Edits to an antibody Fv against a phage protein

The starting design is an antibody Fv modelled against a phage protein, possibly a single domain of it.

Target: MLAEQAKRLARINRAALLKSKKKTYKYVKKRIVSSVEIGGSFVQFNRDEISYEAIKAIYKEGYTLQLSNEYGTTILTVIWE

Starting design: VH: EVQLQQSGPELVKPGASVKMSCKASGYGSTERELHWVKQKPGQGLEWIGYIIIEYDIIKYNEKFKGKATLTSDKSSSTAYMELSSLTSEDSAVYYCARDNTMAYWGQGTLVTVSA VL: DIVMTQSPATLSVTPGDRVSLSCRASQSISNYLHWYRQKSHESPRLLIKYASTLASGIPSRFSGSGSGSDFTLSINSVEPEDVGVYYCQNNLNAKYTFGSGTKLEIK

Predicted structure:
Amino acid sequence: MLAEQAKRLARINRAALLKSKKKTYKYVKKRIVSSVEIGGSFVQFNRDEISYEAIKAIYKEGYTLQLSNEYGTTILTVIWE
Amino acid sequence: EVQLQQSGPELVKPGASVKMSCKASGYGSTERELHWVKQKPGQGLEWIGYIIIEYDIIKYNEKFKGKATLTSDKSSSTAYMELSSLTSEDSAVYYCARDNTMAYWGQGTLVTVSA
Amino acid sequence: DIVMTQSPATLSVTPGDRVSLSCRASQSISNYLHWYRQKSHESPRLLIKYASTLASGIPSRFSGSGSGSDFTLSINSVEPEDVGVYYCQNNLNAKYTFGSGTKLEIK
Repeated sequence: MLAEQAKRLARINRAALLKSKKKTYKYVKKRIVSSVEIGGSFVQFNRDEISYEAIKAIYKEGYTLQLSNEYGTTILTVIWE
Repeated sequence: EVQLQQSGPELVKPGASVKMSCKASGYGSTERELHWVKQKPGQGLEWIGYIIIEYDIIKYNEKFKGKATLTSDKSSSTAYMELSSLTSEDSAVYYCARDNTMAYWGQGTLVTVSA
Repeated sequence: DIVMTQSPATLSVTPGDRVSLSCRASQSISNYLHWYRQKSHESPRLLIKYASTLASGIPSRFSGSGSGSDFTLSINSVEPEDVGVYYCQNNLNAKYTFGSGTKLEIK
């Protein structure tokens, strides 16, 4: 295996491991339901922990999405109006 | 380093449309809110909406729905705003601004609607 | 929608004066209040974020206070370069509303 091939494969495998650790749509919806049950109007997440697909799916359902940067962390706020 | 470069001034006729751009540079710029703000000559600031280029997430000020259309091109990190059915009330400088705190601003695009 | 009311509309001062600019929200916005200065023919510039946090590169003569619905921007010793229009802005719940502005002039 050439060093360049090893470098490329390691990069691919590292990306796959990170993706598998991200929270999915179901997790986000569970947090929303829990907040609604106590009269809340939003929930917040570390954006880096939420899958790209979950963010898109939540947006398509009509939620307002805001991104903020706090202390080097990107915060995703999901707001229902 | 974050920079927002806006397209040049536009002189347009009533009833036409105009499309302007805001190119965002700097690490992570496609993953932040990119706002559009209107300022008529000698007047205050009015929020139009934002787009988050990475996700194609768009939110409008209700006042501007039907007037402004926000789009983007992720490969060039560029946001666009199209204003339709132009009238003299649309003559203004249009700014783009980045982040939920609008910490970074473009230089503005002057739109003049003149018969 | 939340209405942001700024006062005074115009403030004429002498360099070295301490000044205070008021911004009032029509309902509580917690600390989701930001201050900007716009010099003539320039883009707005962020001064204060989240009511009291000084933005990067802004001189320490600027400060912000308040929470809820009443907010104040203070300049403890006005300099000639501080001439411009000052805007407050609310972004609670991703709805962005600017105040009408306060024009600061040098006598």

All structures and binding effects here are computed, and none is measured. Binder residues are marked HC (heavy chain) or LC (light chain) and numbered sequentially along each chain; unmarked residues are the target's.

CDR-H2 lies against the helix carrying Tyr52, Ile55 and Tyr59 and reaches the strand from Thr64 to Leu67. CDR-H1 meets Arg47, CDR-H3 touches Ser68, and CDR-L3 covers Gln66, Ile79 and Glu81. Each variant is compared with the reference, the best design so far.

The first variant combines HC Glu54Gln and HC Tyr55His in CDR-H2. HC Glu54 has a backbone hydrogen bond with Tyr52, while HC Tyr55 packs against Tyr52 and Ile55 and has a backbone bond with Lys56. Computed against the reference, the pair is strongly negative for binding. No reliable pose emerges. A smaller, more polar ring may cover the helix poorly, but the edits cannot be separated.

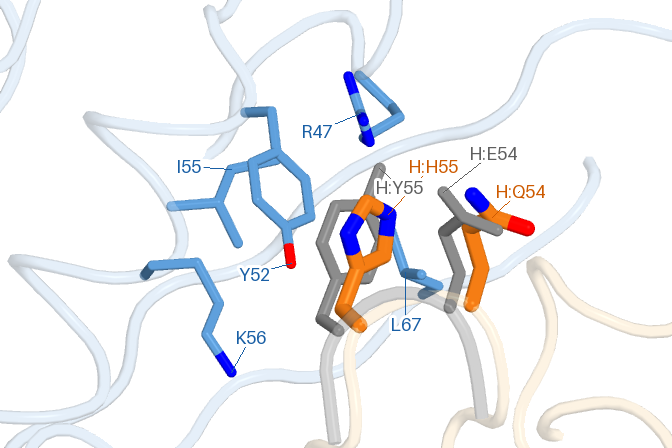
HC Tyr55His and HC Glu54Gln near Tyr52, Ile55 and Lys56, with old side chains gray, new ones orange and target residues blue. Here and below, any dashes link polar atoms that lie close in one sampled model; the discussion ignores those that don't recur across predictions.

HC Glu31Asp shortens the CDR-H1 acid that forms a salt bridge with Arg47. The binder bearing it is predicted to engage the target more tightly. HC Asp31 keeps the bridge and also packs against Arg47, so the shorter side chain probably makes a snugger charge pair. This becomes the reference.

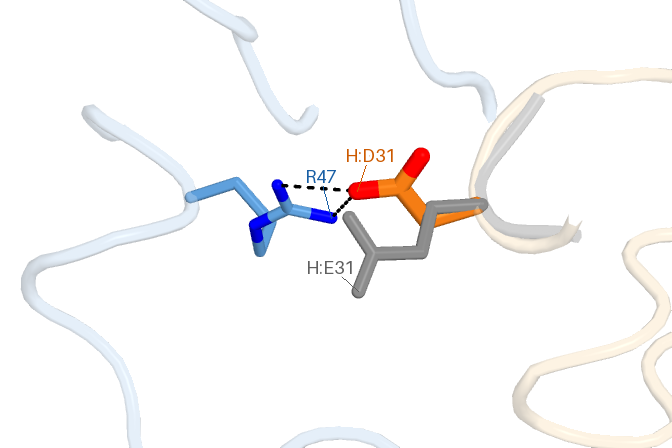
HC Glu31Asp beside Arg47.

Next door, HC Arg32Ile replaces a positive charge lying close to Arg47. Swap it in and modelled binding ends up about the same. The isoleucine finds no lasting contact, which suggests that removing the like charge gains little by itself. The edit is not kept.

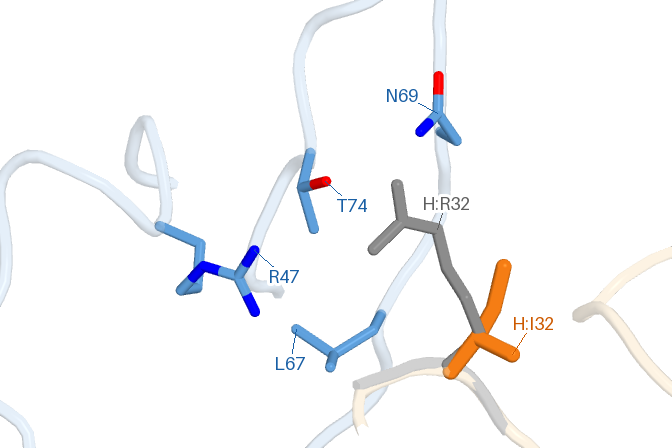
HC Arg32Ile with Arg47, Leu67, Asn69 and Thr74.

HC Ile52Gly removes the CDR-H2 side chain resting on Leu67. Under this edit, predicted binding is much worse. Glycine makes no steady contact, HC Tyr55 now leans on Leu67 and Arg47, and HC Glu54 loses its bond to Tyr52. The likely cost is a hydrophobic gap and a looser loop. The reference stands.

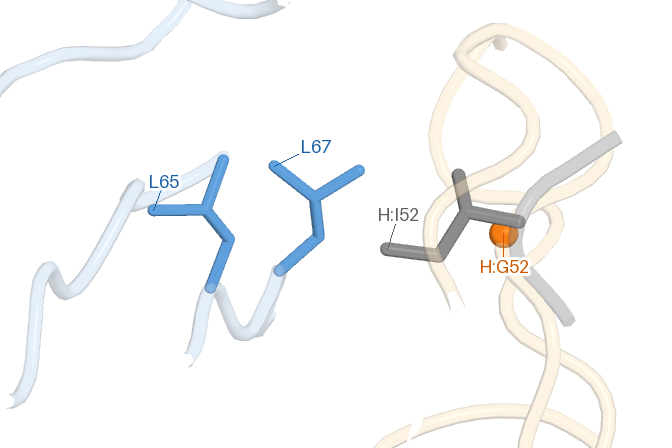
HC Ile52Gly beside Leu65 and Leu67.

HC Arg32Lys, at the charge near Arg47, comes with LC Tyr50Val, at a CDR-L2 ring that grazes Ser68. By the model's reckoning, this variant is a weaker binder, and it is dropped. The lysine hydrogen-bonds to Thr74 but remains near Arg47, and the valine loses touch with the target. The contacts do not show which edit is responsible.

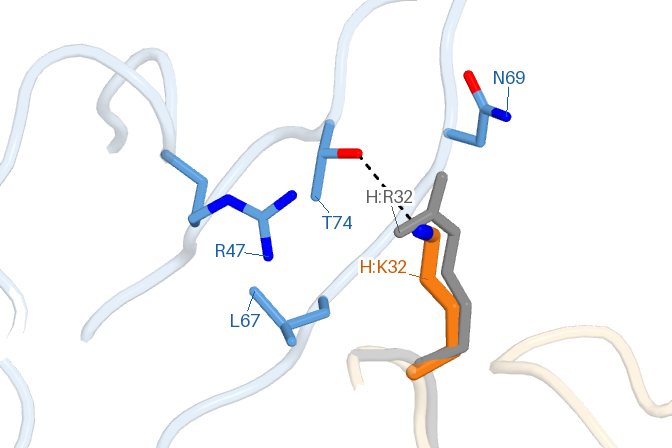
HC Arg32Lys with Arg47, Asn69 and Thr74.

Another variant carries HC Glu33Gln, HC Tyr55Thr, HC Asp56Arg and LC Tyr96Ala. In the reference, HC Glu33 bonds to the Leu67 backbone, HC Tyr55 covers the helix and bonds to Arg47, HC Asp56 brushes Lys56 and Tyr59, and LC Tyr96 bonds to Gln66. The computed effect on binding is sharply negative, and no dependable pose is found. Losing both rings and placing a positive charge near Lys56 could each contribute.

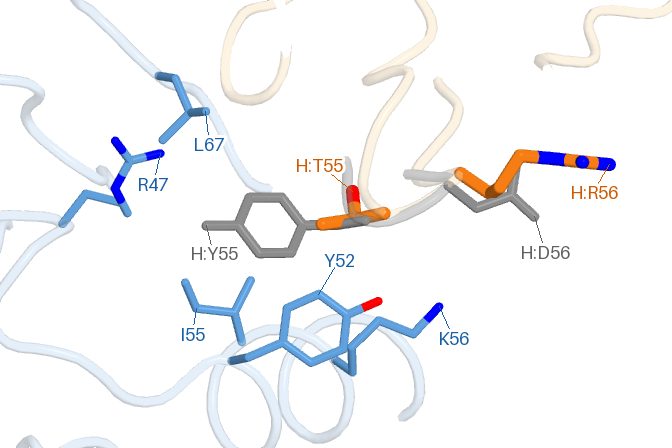
HC Tyr55Thr and HC Asp56Arg near Tyr52, Ile55 and Lys56, with the variant laid onto the reference pose.

HC Asp31Asn, HC Ile52Tyr, HC Tyr55Asp and LC Tyr50Trp together alter the residues touching Arg47, Leu67, the helix and Ser68, respectively. This binder is predicted to engage far less tightly, and it cannot be placed with confidence. Neutralizing the salt bridge, crowding Leu67 and putting an acid against hydrophobic residues are all plausible causes. The reference is unchanged.

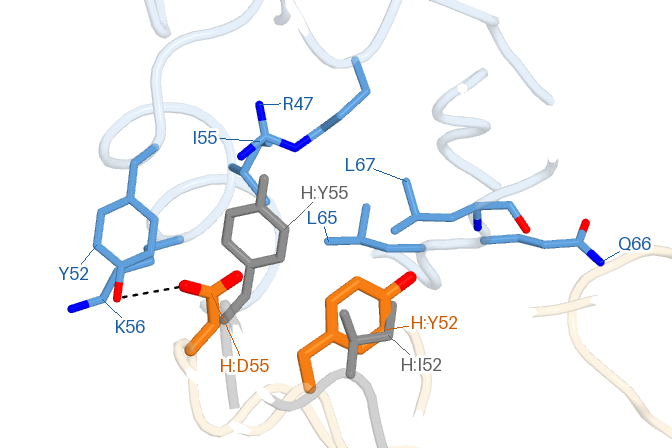
HC Tyr55Asp and HC Ile52Tyr near Tyr52, Ile55, Leu65 and Leu67.

HC Ile58Val trims a CDR-H2 residue whose backbone bonds to Tyr59. With it swapped in, the design is expected to bind much like the reference, which stays. Valine preserves that bond, as suits a main-chain contact. Elsewhere, LC Asn91 gains a backbone bond to Gln66 and HC Glu54 loses its bond to Tyr52.

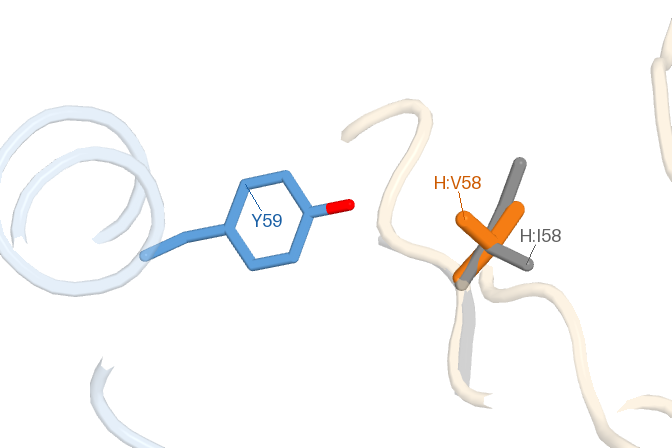
HC Ile58Val beside Tyr59.

HC Asp31Glu, HC Arg32Gln, HC Ile58Pro and LC Tyr32Lys change the two residues near Arg47, the backbone partner of Tyr59, and a CDR-L1 residue with no steady contact. Under these edits, modelled binding is far worse. The glutamate still pairs with Arg47 but comes near the like-charged Asp48, the glutamine barely reaches the target, and the lysine finds no partner. The Tyr59 bond disappears, as does HC Ile57's packing on Leu65. Proline, which lacks a backbone NH, may disturb the loop, though its effect is not isolated. None is kept.

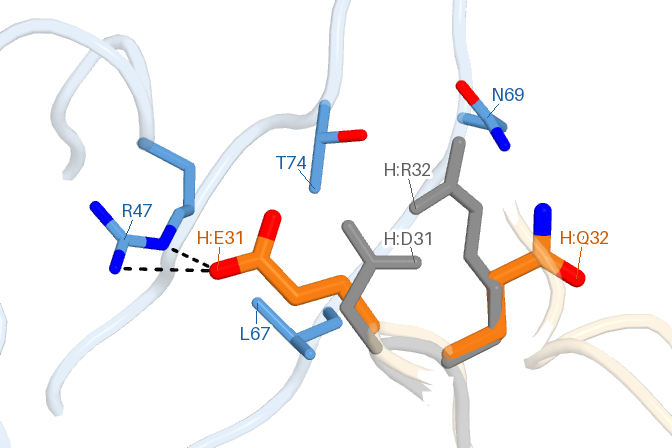
HC Asp31Glu and HC Arg32Gln with Arg47, Asn69 and Thr74.

HC Arg32Gln is then paired with HC Tyr55Phe, removing the charge near Arg47 and the hydroxyl bonded to it. The model rates this variant about as good a binder as the reference, which is retained. The glutamine bonds to Thr74, and the phenylalanine still packs against Tyr52 and Ile55. The ring therefore seems to matter more than its hydroxyl.

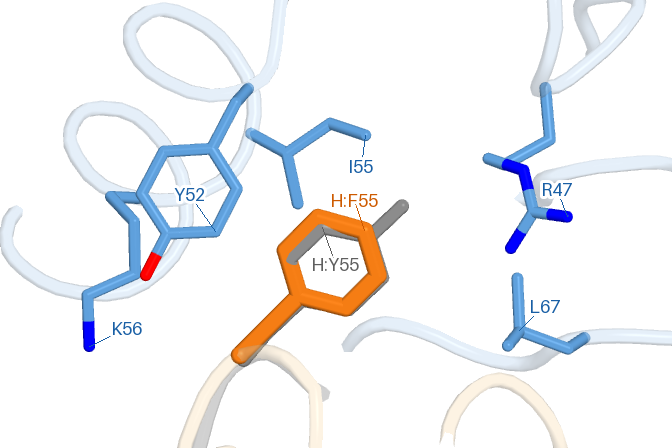
HC Tyr55Phe with Arg47, Tyr52, Ile55 and Lys56.

The same HC Arg32Gln edit beside Arg47 now accompanies LC Asn93Leu, at a CDR-L3 residue lying against Ile79 and Glu81. Computed against the reference, the result is positive for binding. Leucine packs on Phe42 and Ile79, a natural match for a nonpolar side chain, while the glutamine only skims Asn69 and Thr74. HC Asn100 gains a bond to the Asn69 backbone, and the LC Asn91 and LC Ala94 backbones bond to Gln66. Neither edit is tested alone, and both enter the reference.

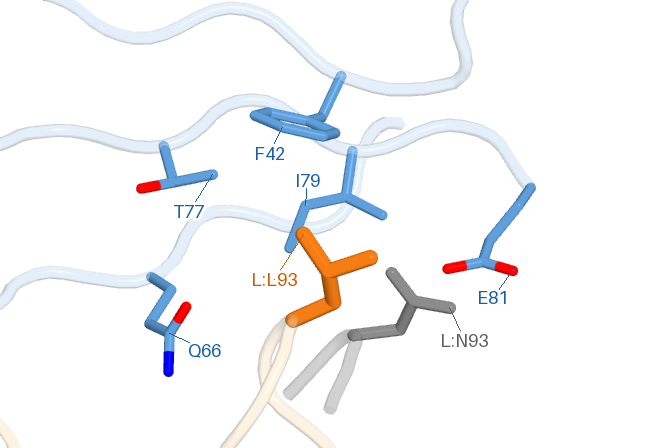
LC Asn93Leu with Phe42, Ile79 and Glu81.

HC Gln32Pro, HC Tyr50Ser, HC Tyr55Gly and HC Ile58Leu replace, in order, a light touch on Asn69 and Thr74, a bond to the Leu65 backbone, the ring on the helix, and the partner of Tyr59. The binder bearing them is predicted to hold the target much less tightly. Proline and serine make no stable contact, while glycine and leucine keep only backbone bonds. Stripping out two aromatic side chains probably leaves too little packing. The variant is set aside.

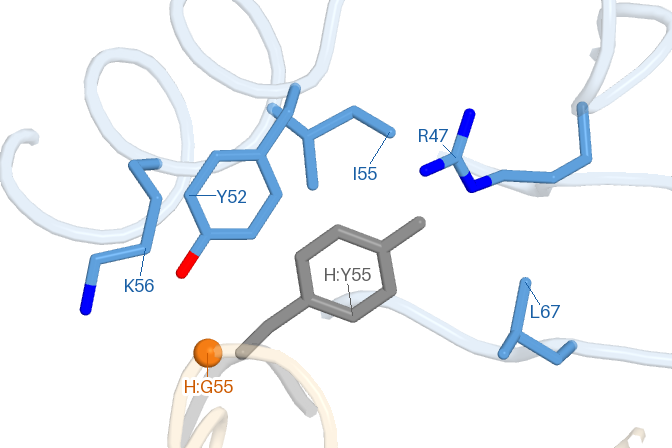
HC Tyr55Gly near Tyr52, Ile55 and Lys56.

HC Ile52Val, HC Ile58Ser, LC Lys95Ala and LC Tyr96His affect residues that pack on Leu67, bond to Tyr59, graze Glu81 and bond to Gln66, respectively. Swap these in and the design ends up a weaker binder in the model. Valine still reaches Leu67 and serine adds a bond to Tyr59, but both LC positions lose contact, and HC Asn100 loses its Asn69 bond. Those losses may outweigh the gain. The reference holds.

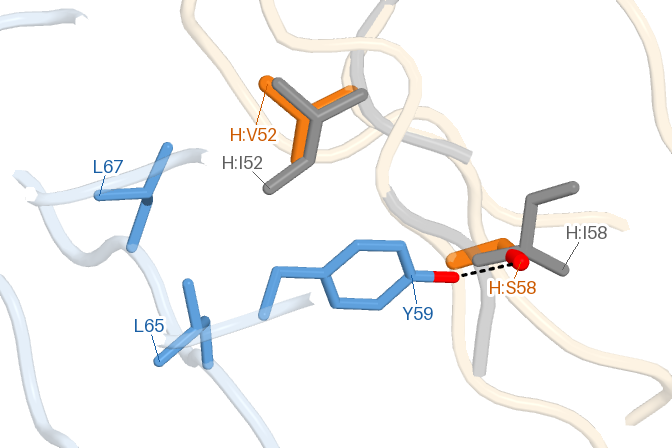
HC Ile52Val and HC Ile58Ser with Tyr59, Leu65 and Leu67.

HC Tyr50Phe comes with LC Tyr32Lys, LC Ala55Glu and LC Asn91Asp. Beforehand, HC Tyr50 bonds to the Leu65 backbone, LC Tyr32 brushes Gln44, LC Ala55 has no steady contact, and the LC Asn91 backbone bonds to Gln66. Under this set, predicted binding is better. LC Lys32 forms a salt bridge with Glu70, LC Tyr50 packs on Asn69 and bonds to its backbone, and HC Asp99 also bonds to Asn69. HC Phe50 only grazes Leu65, LC Asp91 keeps the Gln66 bond, and LC Glu55 stays clear. A firmer grip on this end of the strand is a plausible reason, although no edit is isolated and the same lysine found no partner earlier. All four are carried forward.

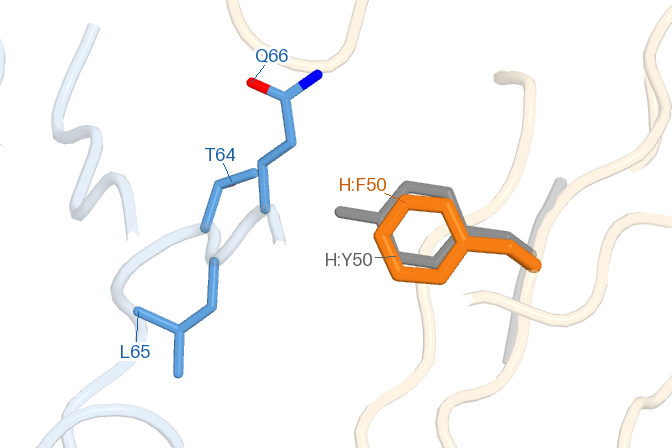
HC Tyr50Phe beside Thr64, Leu65 and Gln66.

HC Gln32Arg, HC Tyr55Leu, HC Lys59Asp and LC Tyr50Phe alter the touch on Asn69, the ring on the helix, the packing on Thr64, and the tyrosine now spanning Asn69, Glu70 and Tyr71. By the model's reckoning, this is a far weaker binder. It adopts a different pose, with the leucine on Leu65 and Leu67, the aspartate paired with Lys56 and Lys60, and the arginine and phenylalanine out of contact. The new salt bridges apparently do not make up for the original fit, and the edits are discarded.

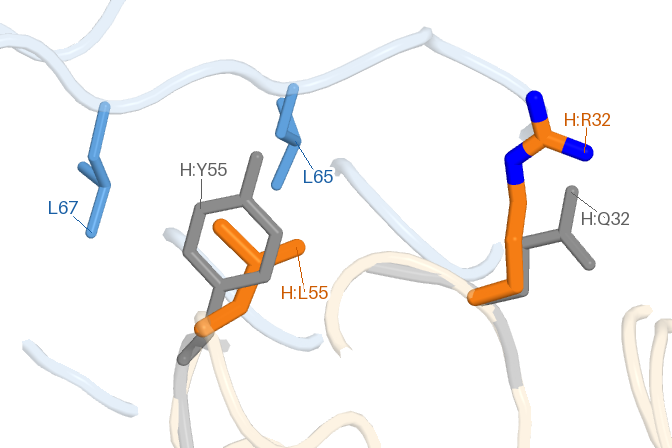
HC Tyr55Leu and HC Gln32Arg with Leu65 and Leu67, with the reference binder laid onto the new pose.

The best design overall carries HC Glu31Asp, HC Arg32Gln, HC Tyr50Phe, LC Tyr32Lys, LC Ala55Glu, LC Asn91Asp and LC Asn93Leu. It is predicted to bind far better than the start, with a confidently modelled interface.

Final design: VH: EVQLQQSGPELVKPGASVKMSCKASGYGSTDQELHWVKQKPGQGLEWIGFIIIEYDIIKYNEKFKGKATLTSDKSSSTAYMELSSLTSEDSAVYYCARDNTMAYWGQGTLVTVSA VL: DIVMTQSPATLSVTPGDRVSLSCRASQSISNKLHWYRQKSHESPRLLIKYASTLESGIPSRFSGSGSGSDFTLSINSVEPEDVGVYYCQNDLLAKYTFGSGTKLEIK

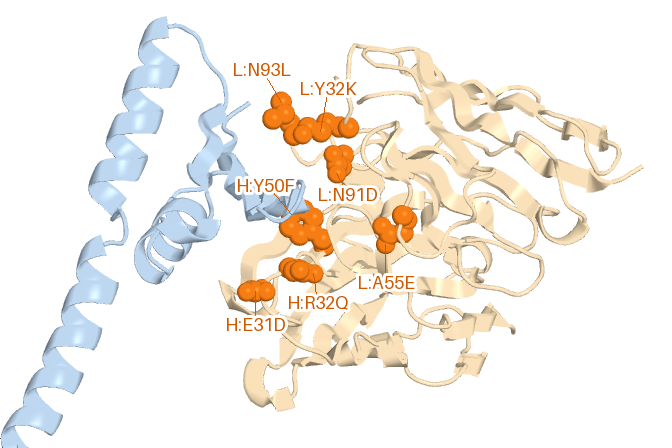
The final complex, with the target pale blue, the binder pale orange and side chains that differ from the start as orange spheres.

Against this target, the predictions favor a short acid at HC 31 for Arg47, a branched hydrophobic residue at HC 52 for Leu67, and tyrosine or phenylalanine at HC 55 for Tyr52 and Ile55. HC Ile57 covers Tyr59 and Leu65, and the HC 58 backbone bonds to Tyr59. Along the strand, the favored design offers hydrogen bonds from HC Glu33 to Leu67, from LC Tyr96 and the CDR-L3 backbone to Gln66, and from CDR-H3 and LC Tyr50 to Asn69. Leucine at LC 93 for Phe42 and Ile79, and lysine at LC 32 for Glu70, are supported only in combination with other edits. The clearest thing to avoid is glycine at HC 52. On evidence from combined edits, the predictions also disfavor residues other than those two rings at HC 55, proline at HC 58, and giving up either LC Tyr50 or LC Tyr96.